The binder covers a mostly nonpolar patch on the target, a DUF3572 domain-containing protein from Methylobacteriaceae. The patch is built from one helix, a nearby loop and the start of the helix that follows. The structures and binding effects described here are plausible, but they are computed, not measured.

Target sequence: MKGKFTGRHTGRGSNDTSHAENVALAAFNRLIAEPERLAGFLAVTGLRPDTIRQAAAQPGFYAAILDHVSSDEELLLAIAGEIGLDPAEIAAARARLSPEATFEP
Starting nanobody, numbered sequentially along the chain: QVQLVESGGGLVQPGGSLRLSCVASGFTLKYSQMNWFRQAPGKEREFVAGVNTIIDATYYADSVKGRFTVSRDDAKNTVYLQMNSLKPEDTGVYYCKRFDFYTLESLWGQGTQVTVSS

In silico complex, binder last:
Amino acid sequence: MKGKFTGRHTGRGSNDTSHAENVALAAFNRLIAEPERLAGFLAVTGLRPDTIRQAAAQPGFYAAILDHVSSDEELLLAIAGEIGLDPAEIAAARARLSPEATFEP
Amino acid sequence: QVQLVESGGGLVQPGGSLRLSCVASGFTLKYSQMNWFRQAPGKEREFVAGVNTIIDATYYADSVKGRFTVSRDDAKNTVYLQMNSLKPEDTGVYYCKRFDFYTLESLWGQGTQVTVSS
Repeated sequence: MKGKFTGRHTGRGSNDTSHAENVALAAFNRLIAEPERLAGFLAVTGLRPDTIRQAAAQPGFYAAILDHVSSDEELLLAIAGEIGLDPAEIAAARARLSPEATFEP
Repeated sequence: QVQLVESGGGLVQPGGSLRLSCVASGFTLKYSQMNWFRQAPGKEREFVAGVNTIIDATYYADSVKGRFTVSRDDAKNTVYLQMNSLKPEDTGVYYCKRFDFYTLESLWGQGTQVTVSS
């Protein structure tokens, strides 16, 4: 399977968090397919071309992807269409993975 | 001084194969997105295939998946496009494009003509 990036394996794959991580990974695969999209992600996150592979293994990477995608309406609509999801599903995944998630879902 | 040069195009029968080369001069392929595009007369350039050299990922347009393979040889500073099972619809000028993730600049090659016809 070429053109895919797998940052980490979902553990037991039995809850909404696993689904949200899969959404983030699908979005990331669309993001890296176009160089200007990836460059924008690097700029927002402060990652450099030489550090992105290590960052992909760290906690919070999936949330950072969805934060970036959700912050740009044009990008959000494009990626949602490409991965076959409603933008609201991306927003829900972002909320689930957000490091600023609050006391109740 | 900094350039991309495509070669390997030509006339081929439907079902045939061609291998295109894109040779980079004046820079290395590190930290780049190296893409192949094609343009048929009267149409916009369209993405065909590419490789991201940061994460070693390859990408293909749906119309060429399973028929085309992108690869690279870093020692020769060259990206290849192996085109198999060619169809008349693959006819066009094939361009190599480099996007540099550090400078955020794009560079295009001059193109090489591919014609698939009986």

On the target, the first helix offers I32, A33, P35, L38 and A39, the loop offers P49 and D50, and R53 follows. In the starting design, CDR1 sets Y31 against P49 and D50, and Q33 against P35. In CDR2, I54 meets P49, I55 meets I32, and Y59 covers I32 and A33; the backbone of I55 also hydrogen-bonds to R53, and D56 forms a salt bridge with R53. CDR3 brings F99 to P35 and A39, and F101 to P35, L38, A39 and P49. Its Y102 rests on P49 and hydrogen-bonds to D50, while K97 pairs with the target's E36. This design is the first current lead.

Candidate 1: Y31R + F99I

In CDR1, Y31 lies against the target's P49 and D50; in CDR3, F99 covers P35 and A39. The changes put arginine at 31 and isoleucine at 99. Predicted binding is weaker, so the starting design stays the current lead. The model does not settle on a reliable placement for either new side chain. A likely reason is that both changes remove an aromatic ring that lay against a proline.

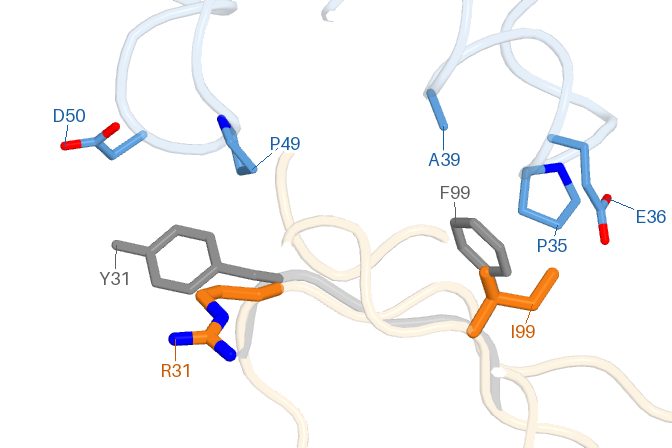
Close-up of Y31R and F99I laid onto the current lead's pose, with old side chains in gray, new ones in orange, and target residues P35, E36, A39, P49 and D50 in blue. Throughout, dashed lines are the polar contacts of just the one model drawn; some don't hold up in repeat predictions, and the text doesn't count them.

Candidate 2: Q33S + F101Y

Q33 in CDR1 touches the target's P35, and F101 in CDR3 spans P35, L38, A39 and P49. The first change shortens a polar side chain; the second adds a hydroxyl to an aromatic ring. This candidate is a far better predicted binder and becomes the current lead, carrying S33 and Y101 forward. S33 still touches P35, and Y101 keeps all four of its predecessor's contacts. The contacts therefore do not explain the gain, nor can it be assigned to either change.

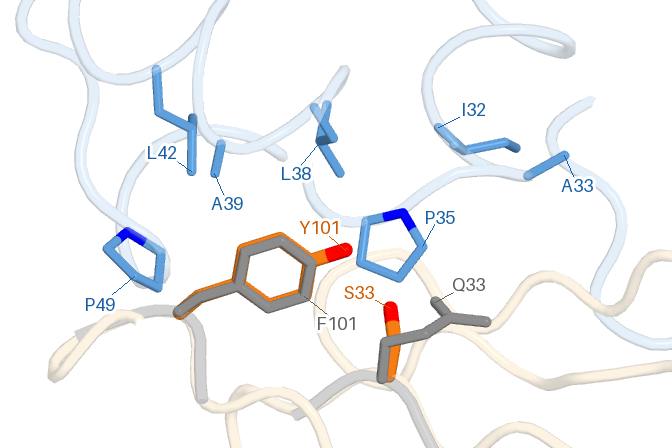
Close-up of Q33S and F101Y, with target residues I32, A33, P35, L38, A39, L42 and P49.

Candidate 3: Y31D + A57V

Y31 again starts from its place on P49 and D50, while A57 in CDR2 touches the target's K4. Aspartate replaces the tyrosine, and valine the alanine. The pair is predicted to impair binding severely, and the current lead stands. Neither new residue has a contact that can be trusted. D31 would bring a negative charge close to the target's D50, which may be part of the problem.

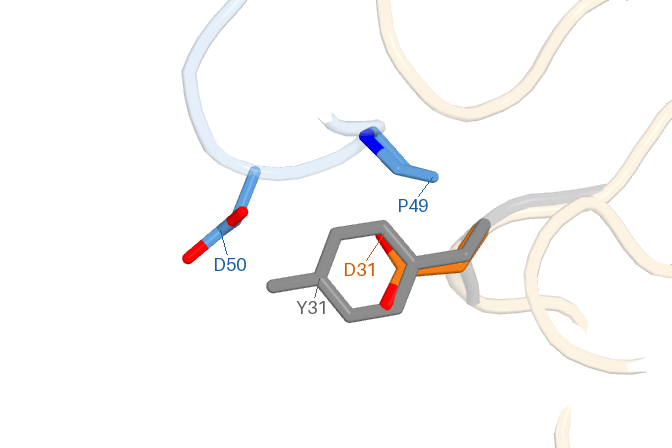
Close-up of Y31D laid onto the current lead's pose, with target residues P49 and D50.

Candidate 4: N35W + Y101M

N35 in CDR1 makes only slight contact with the target's P35, whereas Y101 covers P35, L38, A39 and P49. The changes place a large tryptophan at 35 and a flexible methionine at 101. Predicted binding is far weaker, and the current lead is kept. No dependable arrangement emerges for W35 or M101. The bulk of tryptophan, where a small residue sat, may be hard to accommodate.

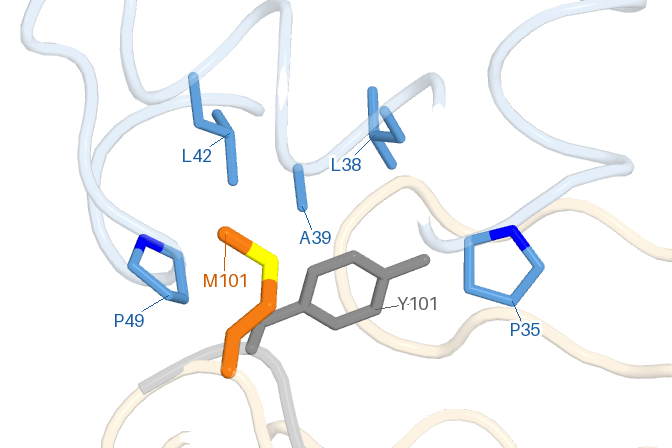
Close-up of Y101M laid onto the current lead's pose, with target residues P35, L38, A39, L42 and P49.

Candidate 5: N52R + Y101R

N52 in CDR2 lightly touches the target's I32 and L38; Y101 holds its broad contact with P35, L38, A39 and P49. Both become arginine. The result is a far poorer predicted binder, so nothing is carried forward. The model leaves both arginines without a confident position. Two positive charges facing largely nonpolar target residues are a plausible cause.

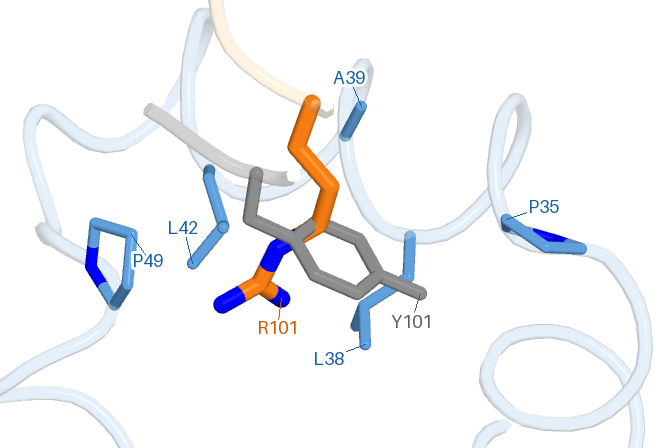
Close-up of Y101R laid onto the current lead's pose, with target residues P35, L38, A39, L42 and P49.

Candidate 6: Y31D + Y59P

Here the change at Y31, which contacts P49 and D50, is joined by one at Y59, the CDR2 residue resting on I32 and A33. Aspartate and proline take their places. Predicted binding is greatly reduced, and the current lead remains. The new contacts are too uncertain to describe. Both changes give up an aromatic ring facing the target, which probably costs nonpolar coverage.

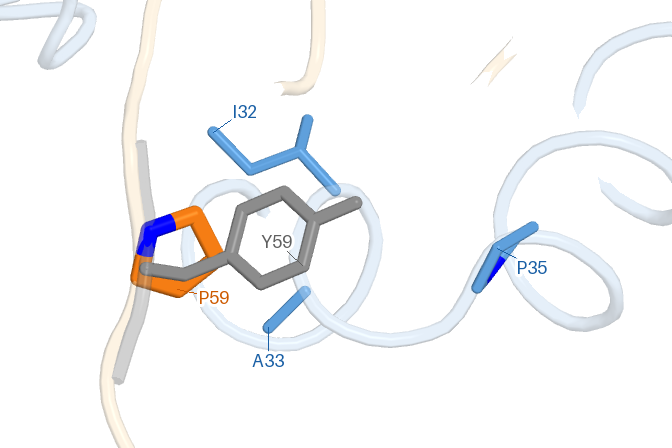
Close-up of Y59P laid onto the current lead's pose, with target residues I32, A33 and P35.

Candidate 7: T53A + D56L

T53 in CDR2 has no steady contact with the target. D56, nearby, sits at the edge of K4 and R53 in the current lead. Alanine and leucine replace them. The pair is predicted to impair binding by a large margin and is dropped. Neither A53 nor L56 is placed with confidence. Leucine lacks the negative charge that could favor D56 beside two positively charged target residues.

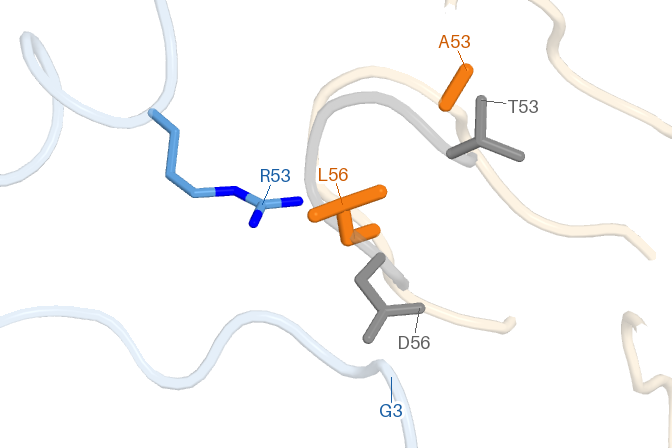
Close-up of T53A and D56L laid onto the current lead's pose, with target residues G3 and R53.

Candidate 8: F99Y + Y101M

These CDR3 neighbors share part of the helix: F99 covers P35 and A39, while Y101 reaches P35, L38, A39 and P49. One change adds a hydroxyl to a ring; the other swaps a ring for methionine. Predicted binding is much weaker, leaving the current lead in place. The modelled positions of Y99 and M101 are unreliable. Since F99Y keeps its ring, the ring lost at 101 is the more obvious suspect, though the pair does not separate them.

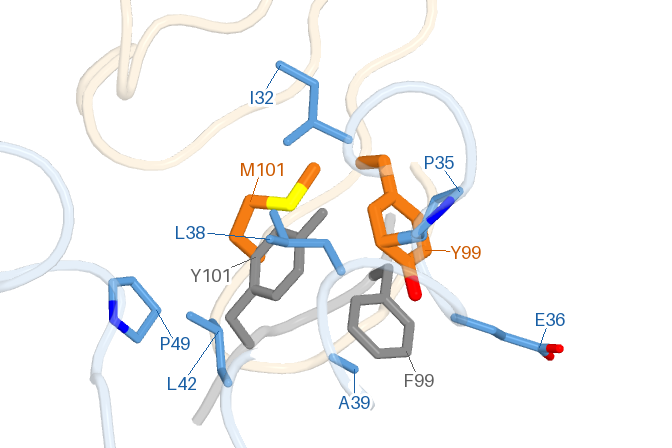
Close-up of F99Y and Y101M, with target residues I32, P35, E36, L38, A39, L42 and P49.

Candidate 9: Y31R + F99P

Y31, on P49 and D50, becomes arginine, and F99, on P35 and A39, becomes proline. This is a far poorer predicted binder than the current lead, which is retained. No clear set of contacts forms around R31 or P99. An arginine near D50 might be expected to help through opposite charge, but any such benefit does not make up for two missing aromatic rings.

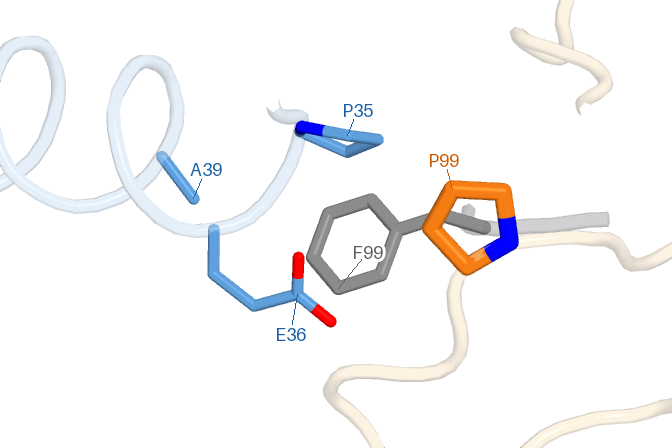
Close-up of F99P laid onto the current lead's pose, with target residues P35, E36 and A39.

Candidate 10: Y31F + Y102G

Y31 touches P49 and D50. Y102 in CDR3 meets the same two residues, resting on P49 and hydrogen-bonding to D50. Y31F removes only a hydroxyl, while Y102G removes a whole side chain. Predicted binding is reduced sharply, and the current lead holds. The model offers no firm contacts for either replacement. Glycine has no side chain to cover P49, a likely loss, but the share due to Y31F is unknown.

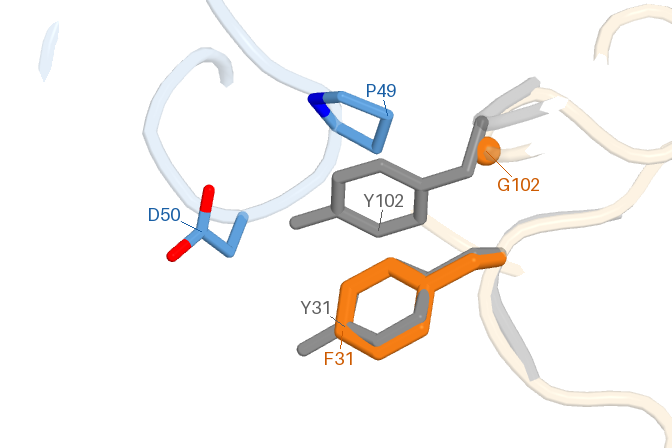
Close-up of Y31F and Y102G laid onto the current lead's pose, with target residues P49 and D50.

Candidate 11: N52Y + Y59R

N52 brushes I32 and L38, and Y59 rests on I32 and A33, so both changes face the same helix. Tyrosine enters at 52 and arginine at 59. The combination is predicted to impair binding strongly and is not kept. Where the new side chains would lie remains unclear. Arginine puts a charge where an aromatic ring met nonpolar residues, a probable mismatch.

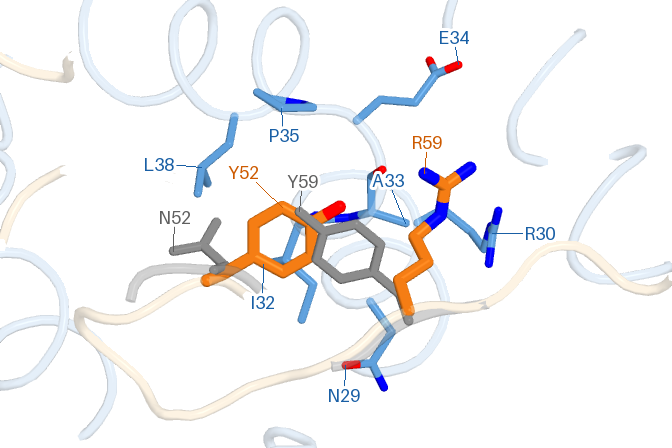
Close-up of N52Y and Y59R laid onto the current lead's pose, with target residues N29, R30, I32, A33, E34, P35 and L38.

Candidate 12: N52L + Y101F

N52 has its slight contact with I32 and L38; Y101 covers P35, L38, A39 and P49. Leucine makes position 52 nonpolar, and phenylalanine restores the starting residue at 101. Predicted binding is far weaker, and Y101 stays in the current lead. Neither replacement is confidently placed. Both are nonpolar and face a nonpolar surface, so simple chemistry does not account for the drop.

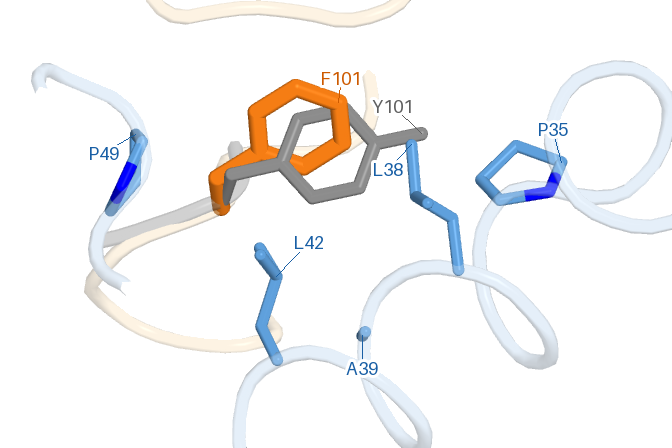
Close-up of Y101F laid onto the current lead's pose, with target residues P35, L38, A39, L42 and P49.

Candidate 13: I54R + Y101R

In the current lead, I54 of CDR2 contacts the target's L38 and I52, and Y101 contacts P35, L38, A39 and P49. Arginine replaces both. This is a much poorer predicted binder, and the current lead is untouched. The arginines find no well-defined place in the model. Charge is again set against nonpolar residues, this time from two loops at once.

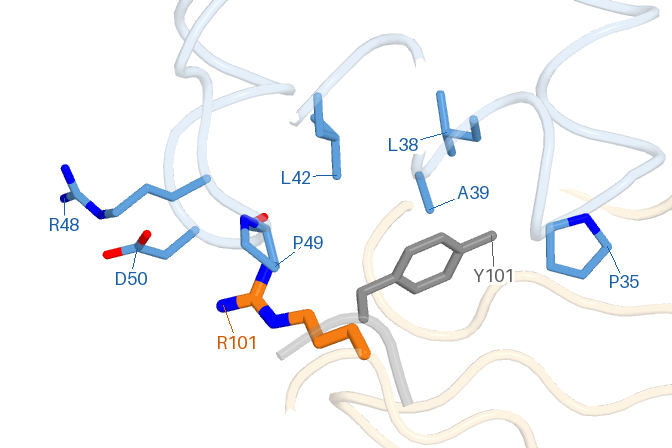
Close-up of Y101R laid onto the current lead's pose, with target residues P35, L38, A39, L42, R48, P49 and D50.

Candidate 14: A57V + Y102T

A57 touches K4, while Y102 rests on P49 and hydrogen-bonds to D50. Valine adds a little nonpolar bulk at 57; threonine keeps a hydroxyl at 102 but loses the ring. Predicted binding is greatly reduced, so neither change is adopted. The replacements lack trustworthy contacts. Threonine's smaller side chain probably covers P49 less well.

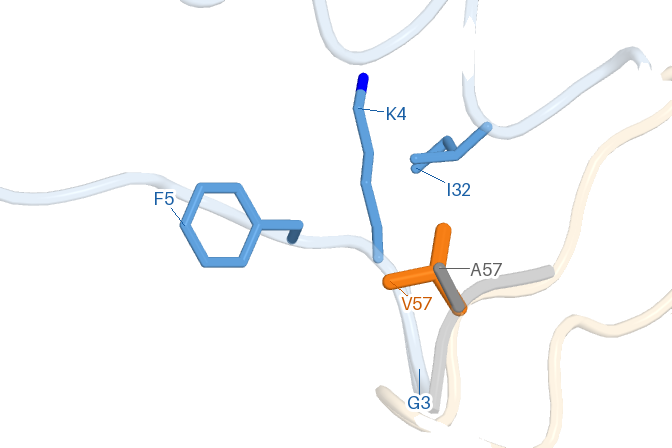
Close-up of A57V laid onto the current lead's pose, with target residues G3, K4, F5 and I32.

Candidate 15: N52M + A57V

N52 lightly contacts I32 and L38, and A57 contacts K4. Methionine and valine make both positions larger and less polar. The pair is predicted to impair binding heavily, and the current lead persists. Neither new side chain is modelled with confidence. The contacts give no clear reason, since nonpolar residues might be expected to suit this region.

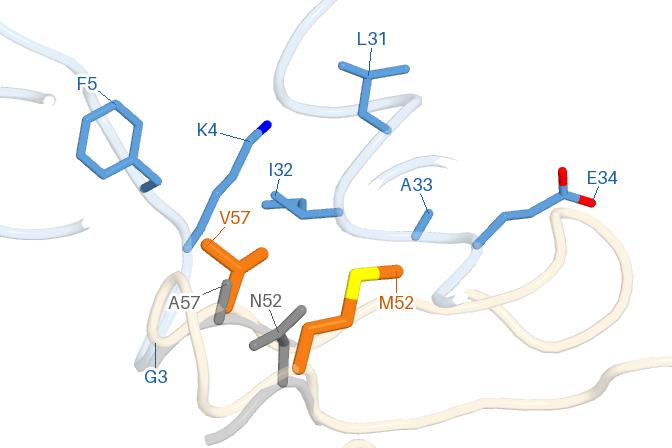
Close-up of N52M and A57V laid onto the current lead's pose, with target residues G3, K4, F5, L31, I32, A33 and E34.

Candidate 16: I55F + A57V

In the current lead, I55 of CDR2 covers F28 and I32, and A57 touches K4. Phenylalanine and valine replace them. Predicted binding is far stronger, and both changes enter the current lead. F55 keeps F28 and I32 and adds I52 and R53; V57 now meets I32; and the unchanged Y101 gains L42. The likely reason is greater nonpolar coverage, though the two contributions are not separated.

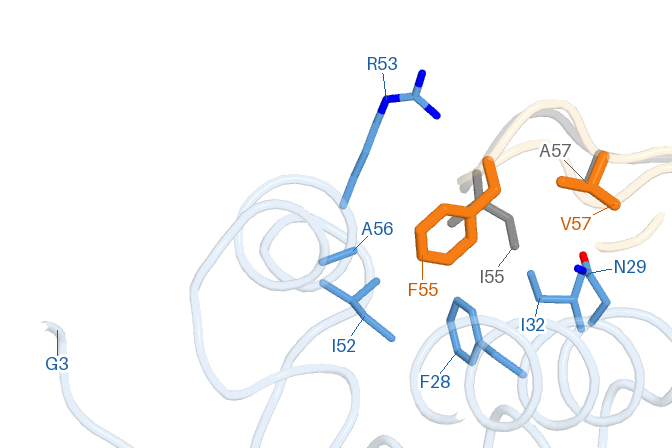
Close-up of I55F and A57V, with target residues G3, F28, N29, I32, I52, R53 and A56.

The best design overall

The last candidate is the overall best, combining Q33S, F101Y, I55F and A57V: QVQLVESGGGLVQPGGSLRLSCVASGFTLKYSSMNWFRQAPGKEREFVAGVNTIFDVTYYADSVKGRFTVSRDDAKNTVYLQMNSLKPEDTGVYYCKRFDYYTLESLWGQGTQVTVSS

Its predicted binding is far stronger than the starting design's, and its interface is modelled with confidence.

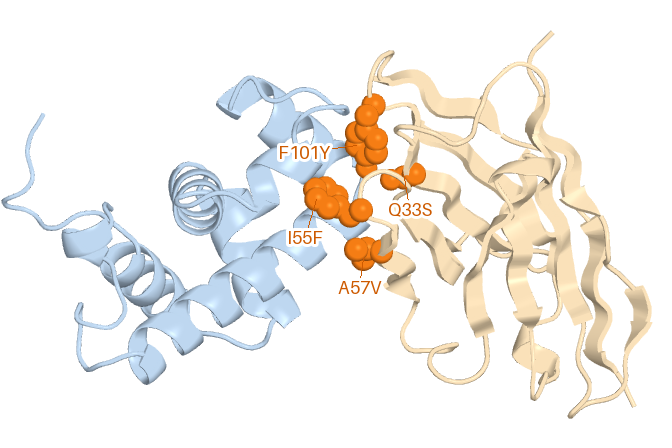
The whole final complex, with the target in pale blue, the binder in pale orange, and the side chains that differ from the start as orange spheres.

What this target wants from a binder

The predictions favor aromatic side chains across the nonpolar patch. Y101 spans P35, L38, A39, L42 and P49; methionine, arginine and phenylalanine there all accompany large predicted losses. F99 covers P35 and A39, and no replacement tried there helps. Y31 and Y102 frame P49 and D50, where a ring combined with polarity appears to suit the site. Y59 also looks worth keeping, given the results with proline and arginine.

In CDR2, F55 reaches F28, I32, I52 and R53, while V57 adds contact with I32. A57V appears in both poor and successful pairs, so its value may depend on its partner. N52 is best left alone: arginine, tyrosine, leucine and methionine all coincide with much weaker predicted binding. S33 is compatible with the best design, but its own effect is unresolved.

The predictions advise against arginine at 52, 54, 59 or 101, and against losing the rings at 31, 99 and 102. Every candidate pairs two changes, so these remain preferences for positions, not proven effects of single residues.